The binder covers one face of a target helix and the loops at its two ends. This strip offers greasy side chains, an aromatic ring, a positive charge and a few polar groups, so a partner has to satisfy several kinds of chemistry at once. The target is the THUMP domain-containing protein from Sulfolobaceae, and THUMP domains are best known from enzymes that modify RNA. Everything below, structures and binding effects alike, is predicted by computation; nothing has been measured.

Target sequence: MEEPKLILTVKNNKNNKCIIEILNRLYLKDLNSKAEEIIKNVILVYTSLTPIMAYGLLISAPPSCLAKIYPVDLVIHSVKEREIIDKITEFLKKNIQFKTFYVDCYDRGIKINCREVEIGIGIGLRGFASVDYKNPEKVIVVNVIKDSTYMSVIKKGQEKVSVISLR

Starting binder sequence: MSFLEKVPELLKAMVLAVIEGKKIPTFTEEQKEIIKSMSEEQVDEAAELIEEVSGGFLKGQAEYLRQYKKNN

Computed backbone of the complex, before any changes:
């Protein structure tokens, strides 16, 4: 099963046009790219490109329909809080590249205990990095969608498609 | 195959033409069948959408698609 490289959130209701705008960018580097609206206003992108390359193609000329772009750094085939916590902390401990962070968990089209996930990752990384809500070096974003969980390690605000950022 | 599934396939031909430095696309047999399955109104709608999402960059290729449909 192919794993997505990006998670996209949509700010308008015309997501079929949105998918075509996304593919117009991705096809420049990968003609086999696919985009699927897995739930309303959430699109998964499948591509041979790395997450950072796919992110760069979209953010450099973002489709007008997009609100947020998350490059996917880890896929977890579970929505169980303990599994999410254990897999993310195990992954990050192997090559931690930040001293300060916080965790944002979003359950989309499914309900889980996101607070438990946020706290659990914070505790799980004690001794490796410190939680800092004001000036984090990185934000660990956890998107829980349907039957899977997707982790992104980004700078605060990196996911936002801003009109100002298009200058 | 719905209209919104057909448009990305035609878009592929146009983007490939750009990558290859060509002014017009060369449609594969599958893409030709997709065009045959569309009315002139649907092709016109697809061409407008492609021109819009490309910010006008693919206007010439979108116009070629319209003319291709009329001649085939």
């Amino acid at each position: 099963m192919e794993e997505p490289k990006l998670i996209l959130t949509v700010k308008n209701n015309k997501n079929n046009k949105c998918i075509i705008e996304i593919l117009n960018r991705l096809y420049l580097k990968d003609l086999n790219s696919k985009a699927e609206e897995i739930i309303k206003n959430v699109i998964l992108v499948y591509t041979s490109l790395t997450p950072i390359m796919a992110y760069g193609l979209l953010i450099s000329a973002p489709p007008s329909c997009l609100a947020k772009i998350y490059p996917v750094d880890l896929v977890i085939h579970s929505v169980k809080e303990r599994e999410i916590i254990d897999k993310i902390t195990e992954f990050l401990k192997k090559n931690i590249q930040f001293k300060t962070f916080y965790v944002d968990c979003y359950d989309r089209g499914i309900k889980i205990n996101c607070r438990e996930v946020e706290i659990g990752i914070g505790i799980g990384l004690r001794g490796f990095a410190s939680v800092d809500y004001k000036n984090p070096e990185k934000v660990i974003v956890v998107n829980v969608i349907k039957d899977s969980t997707y982790m992104s390690v980004i700078k605060k605000g990196q996911e936002k498609v801003s009109v100002i950022s298009l200058r | 195959m719905s209209f919104l599934e057909k448009v990305p396939e035609l878009l592929k031909a146009m983007v490939l033409a750009v990558i290859e430095g060509k002014k017009i696309p060369t449609f594969t047999e599958e893409q030709k069948e997709i065009i045959k399955s569309m009315s002139e109104e649907q092709v016109d709608e697809a061409a407008e959408l492609i021109e819009e999402v490309s910010g006008g960059f693919l206007k010439g290729q979108a116009e070629y698609l319209r003319q291709y449909k009329k001649n085939n």

In the starting model, the binder's first helix lies along the target helix. Its Leu4 meets the target's Asn16, Val7 and Pro8 meet Ile20, Pro8 also reaches Leu23, and Leu11 covers Asn24 and Tyr27. Further along, Lys12 and Val15 rest on Tyr27, Val15 also touches Leu28, and Leu16 contacts Leu31. The binder's third helix adds Leu49, Glu52 and Val53 around the target's Lys17, with Glu52 forming a salt bridge to it. This starting binder is the first baseline.

## Design 1: Leu49 to Tyr

Leu49 sits on the binder's third helix, where its side chain lies against the target's Lys17. The replacement puts a larger aromatic ring with a hydroxyl group in its place.

In comparison to the baseline, the binder carrying Tyr49 shows a predicted loss of affinity for the target. The baseline is kept. The model does not place this variant reliably, so no new contacts can be read. A likely reason is size: tyrosine is bulkier than leucine and may not fit the same space.

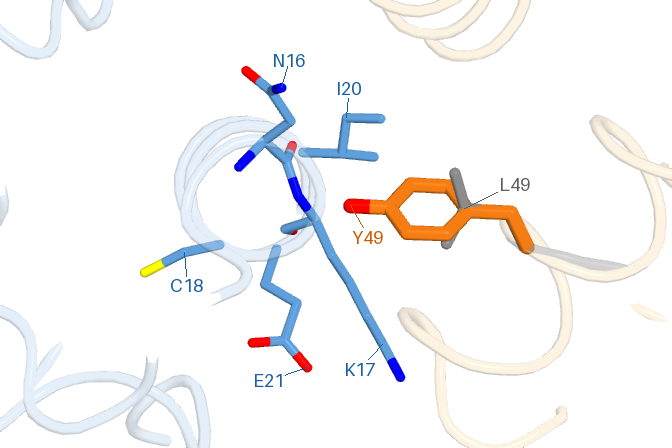
Close-up of Leu49 to Tyr, laid onto the baseline's pose, with the old side chain in gray, the new one in orange and the target's Asn16, Lys17, Cys18, Ile20 and Glu21 in blue. The close-ups each come from a single predicted structure, whose polar contacts are dashed; only those that persist from model to model count as bonds in the text.

## Design 2: Lys12 to Ala

Lys12 is on the binder's first helix, and its long side chain lies against the target's Tyr27. Alanine cuts that side chain back to a single methyl group.

Per the run, Lys12 to Ala appears to compromise binding, as far as the prediction goes, and the baseline stands. The variant's position on the target is uncertain, which leaves its contacts unknown. Alanine has neither the length nor the charge of lysine, so it probably leaves Tyr27 less well covered.

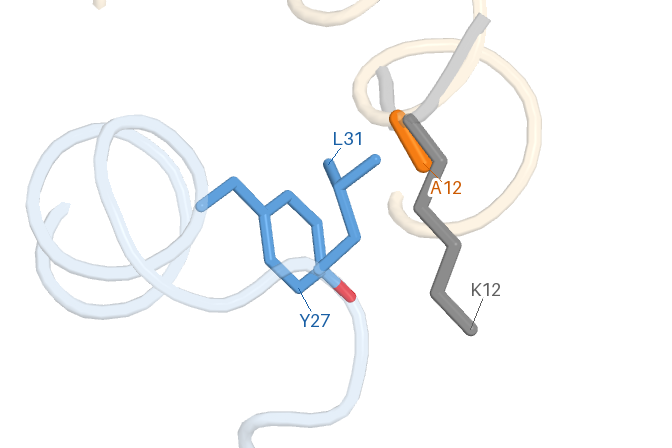
Close-up of Lys12 to Ala, laid onto the baseline's pose, with the target's Tyr27 and Leu31.

## Design 3: Pro8 to Leu, Glu52 to Asp, Leu58 to Gln

Three replacements arrive together. Pro8, on the first helix, touches the target's Ile20 and Leu23. Glu52, on the third helix, holds Lys17 through a salt bridge and through packing. Leu58, on the fourth helix, only grazes Asn24.

The triple variant is set against the baseline, and its predicted binding to the target is found to be far superior. All three replacements are carried forward, and this binder becomes the new baseline.

Leu8 covers the same Ile20 and Leu23 as the proline did. Asp52 keeps the salt bridge to Lys17, and Gln58 still only brushes Asn24. Elsewhere, the binder's Leu4 now reaches Ile20, while Val7 lets go of it, and the side chain of Lys12 gains a hydrogen bond to the backbone of the target's Leu31. Leucine suits a helix better than proline does, which may contribute, but the three changes are never separated and none can claim the gain.

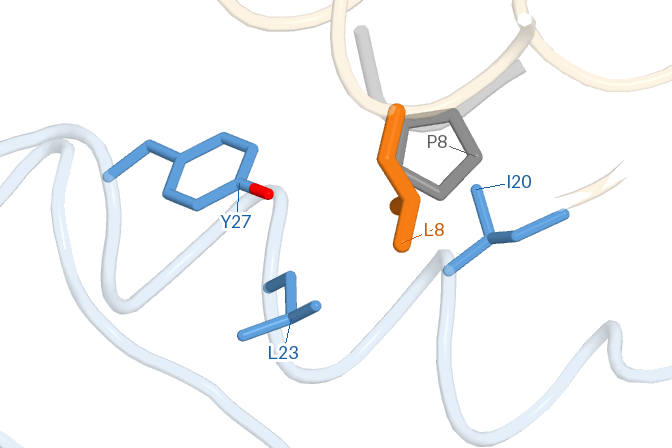
Close-up of Pro8 to Leu, with the target's Ile20, Leu23 and Tyr27.

## Design 4: Gln31 to Arg

Gln31 belongs to the binder's second helix and makes no lasting contact with the target. Arginine adds length and a positive charge there.

What happens to predicted binding with Gln31 to Arg is that it goes down, so the baseline remains in place. Arg31 finds no steady partner on the target either. The contacts therefore offer no explanation for the loss.

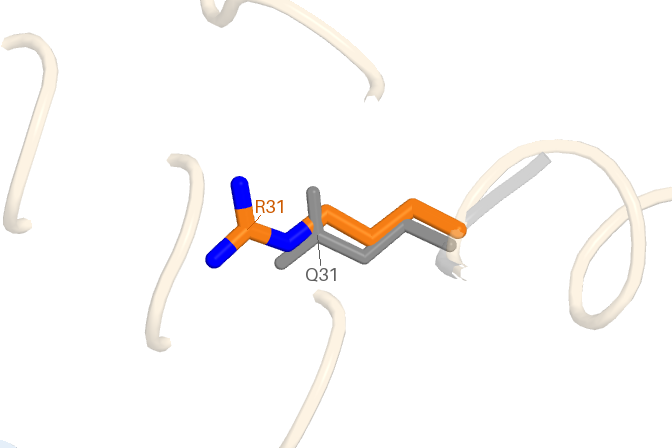
Close-up of Gln31 to Arg, where no target residue is close enough to be drawn.

## Design 5: Leu8 to Ser, Val15 to Leu, Val53 to Ser

In the baseline, Leu8 packs against the target's Ile20 and Leu23, and Val15, two turns further along the same helix, against Tyr27 and Leu28. Val53, on the third helix, sits over Ile20 and Glu21. Two of the replacements bring in a small polar serine, and the third lengthens a greasy side chain.

Comment attached to this trio: it is predicted to hurt binding badly. None of it is carried forward.

Ser8 makes only glancing contact with Ile20, Leu23 and Tyr27, and Ser53 keeps Ile20 but not Glu21. Leu15 trades Leu28 for Asn24 while holding Tyr27. The binder's Leu4, Val7 and Leu11 pick up Ile19, Ile20 and Leu23 respectively, but its Ile19 loses Leu28. Serine is probably too small and polar to cover greasy target residues, though the trio does not show how much each change costs.

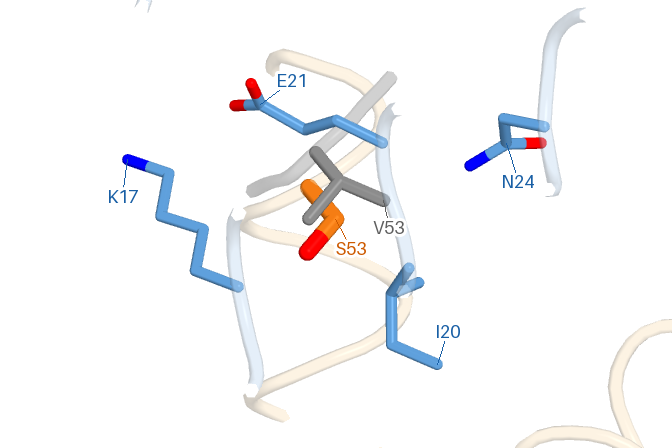
Close-up of Val53 to Ser, with the target's Lys17, Ile20, Glu21 and Asn24.

## Design 6: Leu8 to Phe, Leu11 to Thr, Lys12 to Ile

All three positions lie on the binder's first helix. Leu8 covers the target's Ile20 and Leu23, and Leu11 covers Asn24 and Tyr27. Lys12 packs against Tyr27 and Leu31 and hydrogen-bonds to the backbone of Leu31.

In comparison to the baseline, the binder carrying these three replacements shows a large predicted loss of affinity for the target. The baseline is unchanged. The model cannot settle on how the variant sits, so the fate of each contact is unclear. One plausible factor is that isoleucine, having no polar group, cannot replace lysine's hydrogen bond; the shares of the other two changes stay unknown.

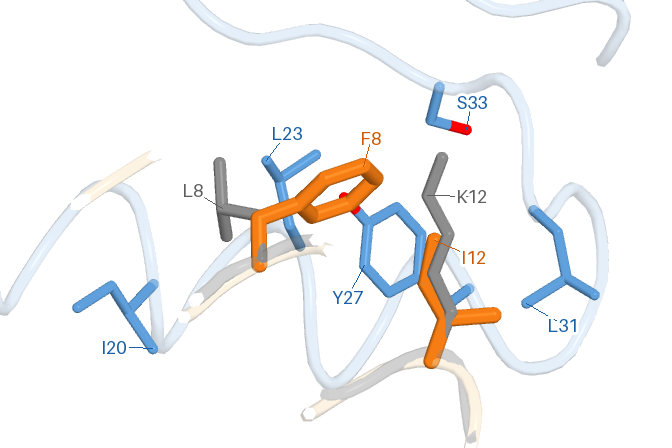
Close-up of Leu8 to Phe and Lys12 to Ile, laid onto the baseline's pose, with the target's Ile20, Leu23, Tyr27, Leu31 and Ser33.

## Design 7: Leu8 to Met

Here Leu8 changes alone. Its branched side chain packs against both Ile20 and Leu23 of the target; methionine is also hydrophobic, but unbranched and more flexible.

Per the run, Leu8 to Met appears to compromise predicted binding severely, and Leu8 stays in the baseline. Met8 still packs against Leu23 but no longer against Ile20. The likely reading is that a greasy side chain is not enough here, and that leucine's shape matters too.

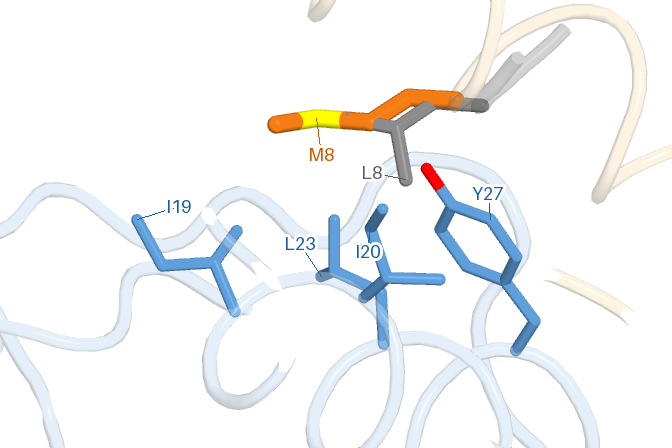
Close-up of Leu8 to Met, with the target's Ile19, Ile20, Leu23 and Tyr27.

## Design 8: Lys12 to Leu

Lys12 is also tested by itself. In the baseline it lies against the target's Tyr27 and Leu31 and bonds to the backbone of Leu31. Leucine keeps some greasy bulk but gives up the charge and the polar group.

The Leu12 variant is set against the baseline, and its predicted binding to the target is found to be far inferior. Lys12 is retained. No dependable placement emerges for the variant, so its contacts cannot be listed. Leucine cannot form the side-chain hydrogen bond that lysine makes, and that probably accounts for part of the loss.

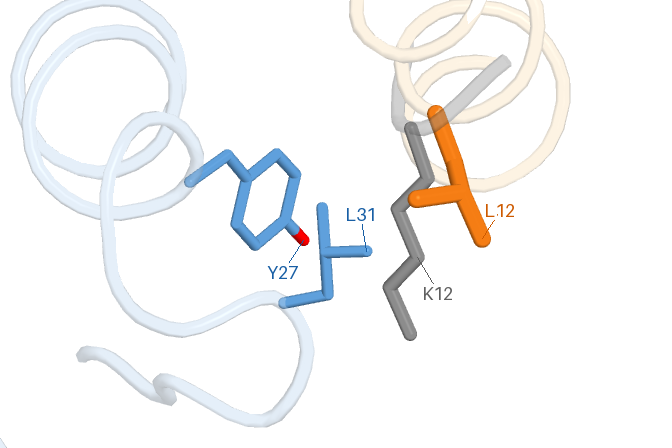
Close-up of Lys12 to Leu, with the target's Tyr27 and Leu31.

## Design 9: Leu8 to Arg, Leu11 to Phe, Ser54 to Val

Leu8 and Leu11 again sit over the target's Ile20 and Leu23, and Asn24 and Tyr27, respectively. Ser54, on the third helix, makes only slight contact with Asn24. The replacements bring a long charged side chain, an aromatic ring and a small greasy group.

What happens to predicted binding with this set is that it goes down sharply, and the baseline holds. The variant's pose is too uncertain to reveal new contacts. Arginine's charge is probably a poor match for the greasy pair of Ile20 and Leu23, but the other two changes may also contribute.

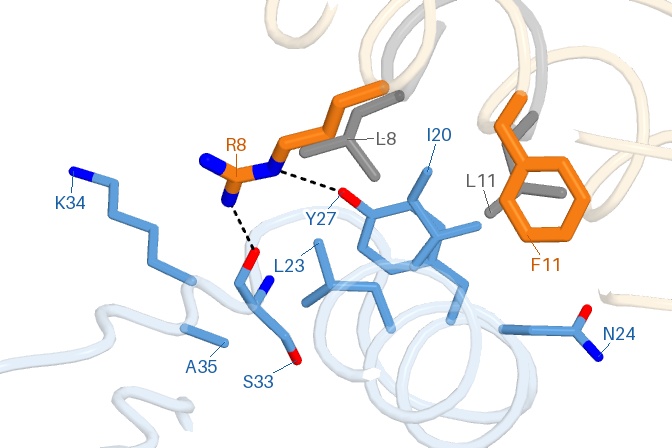
Close-up of Leu8 to Arg and Leu11 to Phe, with the target's Ile20, Leu23, Asn24, Tyr27, Ser33, Lys34 and Ala35.

## Design 10: Val15 to Leu

This replacement, seen earlier in a trio, now stands alone. Val15 lies on the first helix against the target's Tyr27 and Leu28, and leucine is longer by one carbon.

Comment attached to Val15 to Leu: it is predicted to hurt binding badly. Val15 remains in the baseline. Leu15 packs against Asn24 and Tyr27 and loses Leu28, and the binder's Ile19 loses Leu28 as well, while its Leu4 gains Ile19 of the target. The added length probably disturbs a close fit, leaving Leu28 less covered.

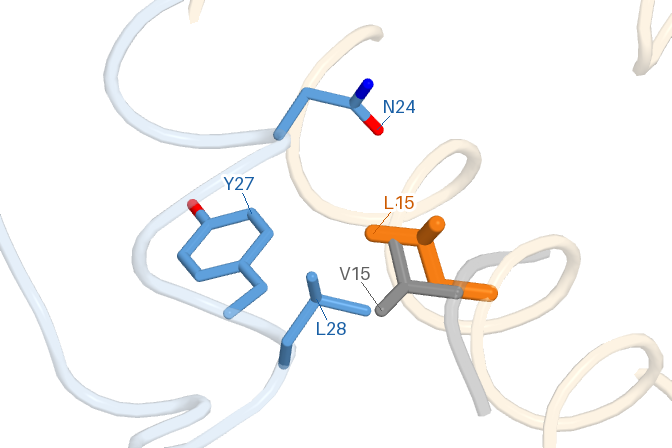
Close-up of Val15 to Leu, with the target's Asn24, Tyr27 and Leu28.

## Design 11: Val15 to Ile, Ile19 to Pro, Leu49 to Val

Val15 touches the target's Tyr27 and Leu28, and Ile19, one turn on, also packs against Leu28. Leu49, on the third helix, rests by Lys17 and skims Ile20. All three replacements are hydrophobic, but they differ in shape.

In comparison to the baseline, the binder carrying this set shows a large predicted loss of affinity for the target. Nothing is carried forward. The model gives no trustworthy arrangement to inspect. Proline tends to disrupt a helix, so Pro19 is a natural suspect, although the set does not isolate it.

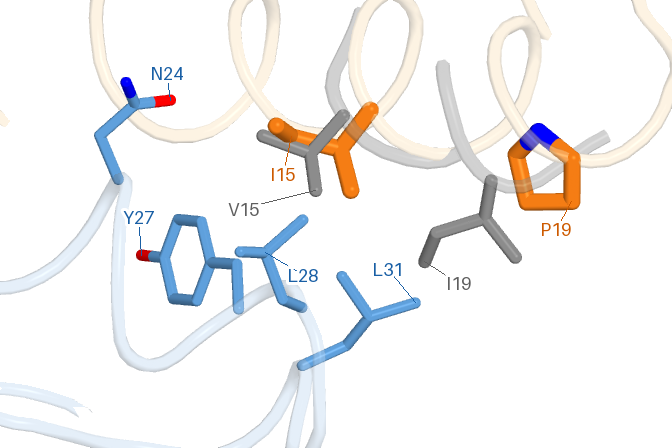
Close-up of Val15 to Ile and Ile19 to Pro, with the target's Asn24, Tyr27, Leu28 and Leu31.

## Design 12: Leu4 to Phe

Leu4 is near the start of the first helix, packed against the target's Asn16 and Ile20. Phenylalanine is a larger, aromatic replacement.

Per the run, Leu4 to Phe appears to compromise predicted binding severely, so the baseline keeps its leucine. Phe4 holds Asn16 and Ile20 and even adds Ile19, yet Lys12 loses its hydrogen bond to the backbone of Leu31. The bulkier ring may shift the binder enough to cost it that bond.

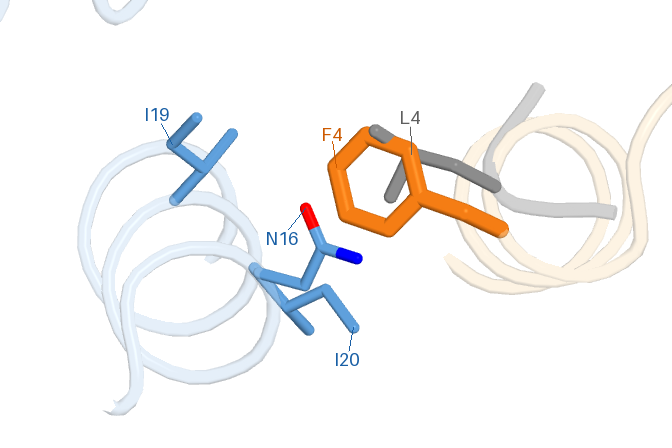
Close-up of Leu4 to Phe, with the target's Asn16, Ile19 and Ile20.

## Design 13: Phe57 to Lys

Phe57 is on the binder's fourth helix and has no steady contact with the target. The replacement exchanges a greasy ring for a flexible, positively charged side chain.

The Lys57 variant is set against the baseline, and its predicted binding to the target is found to be superior. The replacement is carried forward, and this binder is the new baseline. Lys57 makes no steady contact with the target either, so the interface does not explain the gain.

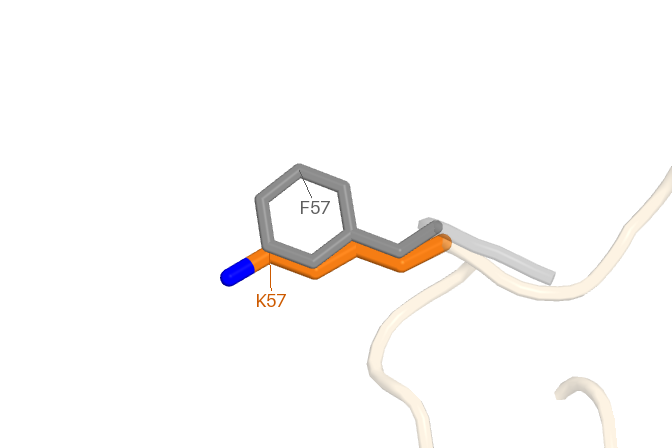
Close-up of Phe57 to Lys, where no target residue is close enough to be drawn.

## Design 14: Leu49 to Ile

Leu49 still packs against the target's Lys17. Isoleucine has the same number of atoms and the same greasy character, but it branches closer to the backbone.

What happens to predicted binding with Leu49 to Ile is that it goes down by a wide margin, and Leu49 stays. The variant cannot be positioned with any certainty, so its contacts remain open. Since size and polarity barely change, the shape of the side chain is the likeliest cause.

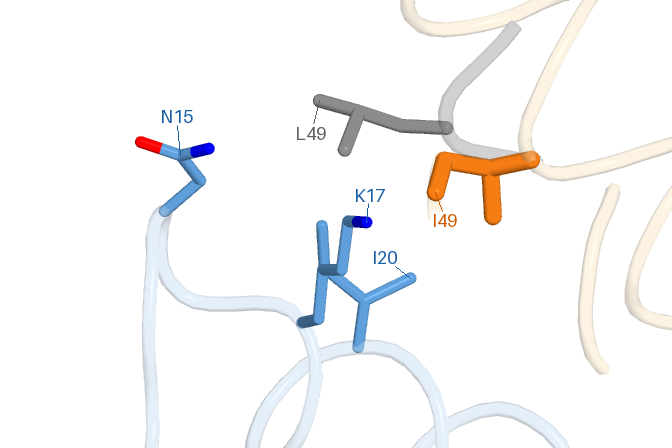
Close-up of Leu49 to Ile, laid onto the baseline's pose, with the target's Asn15, Lys17 and Ile20.

## Design 15: Leu11 to Gln

Leu11, in the middle of the first helix's contact face, packs against the target's Asn24 and Tyr27. Glutamine is similar in length but carries a polar amide.

Comment attached to Leu11 to Gln: it is predicted to hurt binding. The baseline keeps Leu11. Gln11 still packs against Asn24 and Tyr27, and its side chain adds hydrogen bonds to Asn24 and to the backbone of Ile20, while Leu49 loses its packing on Lys17. The new bonds probably do not repay the loss of a greasy side chain at this spot.

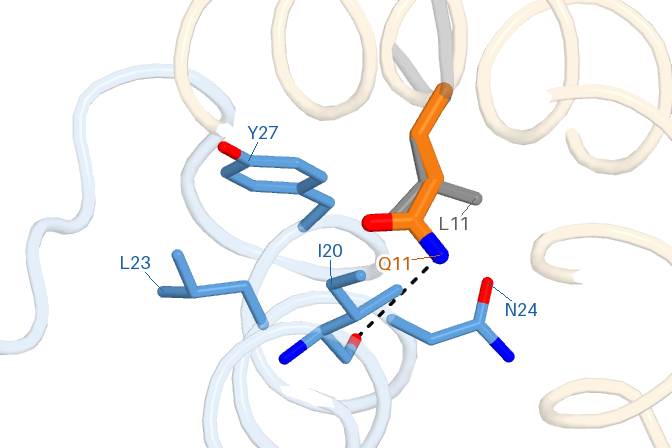
Close-up of Leu11 to Gln, with the target's Ile20, Leu23, Asn24 and Tyr27.

## Design 16: Glu63 to Asp

Glu63 is on the fourth helix, without a steady target contact. Aspartate keeps the negative charge on a side chain one carbon shorter.

In comparison to the baseline, the binder carrying Asp63 shows essentially no predicted change in affinity for the target. The baseline keeps Glu63. Asp63 makes no steady contact either, and so mild a change away from the interface plausibly has little effect.

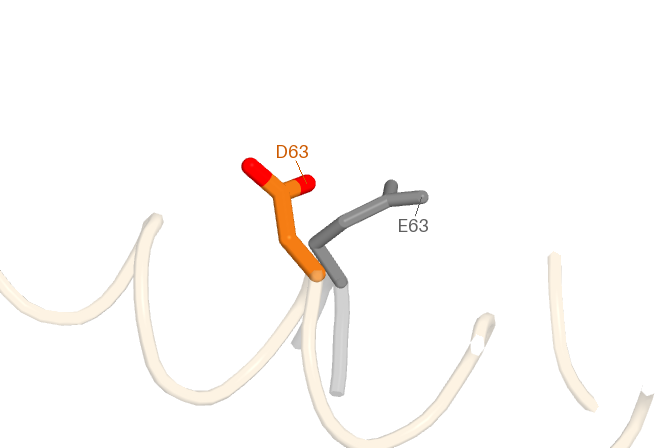
Close-up of Glu63 to Asp, where no target residue is close enough to be drawn.

## The resulting binder

The best binder overall is the one from Design 13, carrying Leu8, Asp52, Lys57 and Gln58. Its predicted binding is far better than that of the starting binder, and its modelled interface is confident, now with a hydrogen bond between Gln58 and the target's Asn24.

Final binder sequence: MSFLEKVLELLKAMVLAVIEGKKIPTFTEEQKEIIKSMSEEQVDEAAELIEDVSGGKQKGQAEYLRQYKKNN

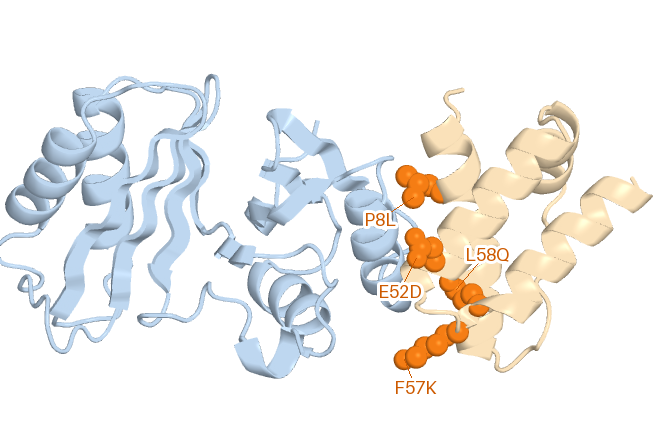
The whole final complex, with the target in pale blue, the binder in pale orange and the side chains that differ from the start as orange spheres.

## What this target wants from a binder

The predictions favor a first helix with a closely fitted greasy face. Leucine is the best residue seen at position 8, over Ile20 and Leu23: methionine alone fares far worse, and serine, phenylalanine and arginine appear only in failing groups. Leucine is also favored at position 4, where phenylalanine costs a lot, and at position 11, where glutamine is worse despite its extra hydrogen bonds. Position 15 favors valine, since one more carbon in leucine is already harmful. Ile19 covers Leu28, and its exchange for proline was tried only alongside other changes.

Lysine is favored at position 12, where it can lie along Tyr27 and bond to the backbone of Leu31. Alanine and leucine each lose out there, and isoleucine appears only in a failing group.

Around the target's Lys17, the predictions favor leucine at position 49, with tyrosine and isoleucine both worse, and an acid at position 52. Glutamate and aspartate both make the salt bridge, but they were never compared on their own. Val53 adds greasy cover, and its change to serine was not isolated.

Away from the contacts, caution is wise: arginine at position 31 hurts and lysine at position 57 helps, without a visible reason in either case. Above all, the predictions advise against swapping one greasy side chain for another as though they were equivalent, and against trading a greasy contact for a polar one merely to gain hydrogen bonds.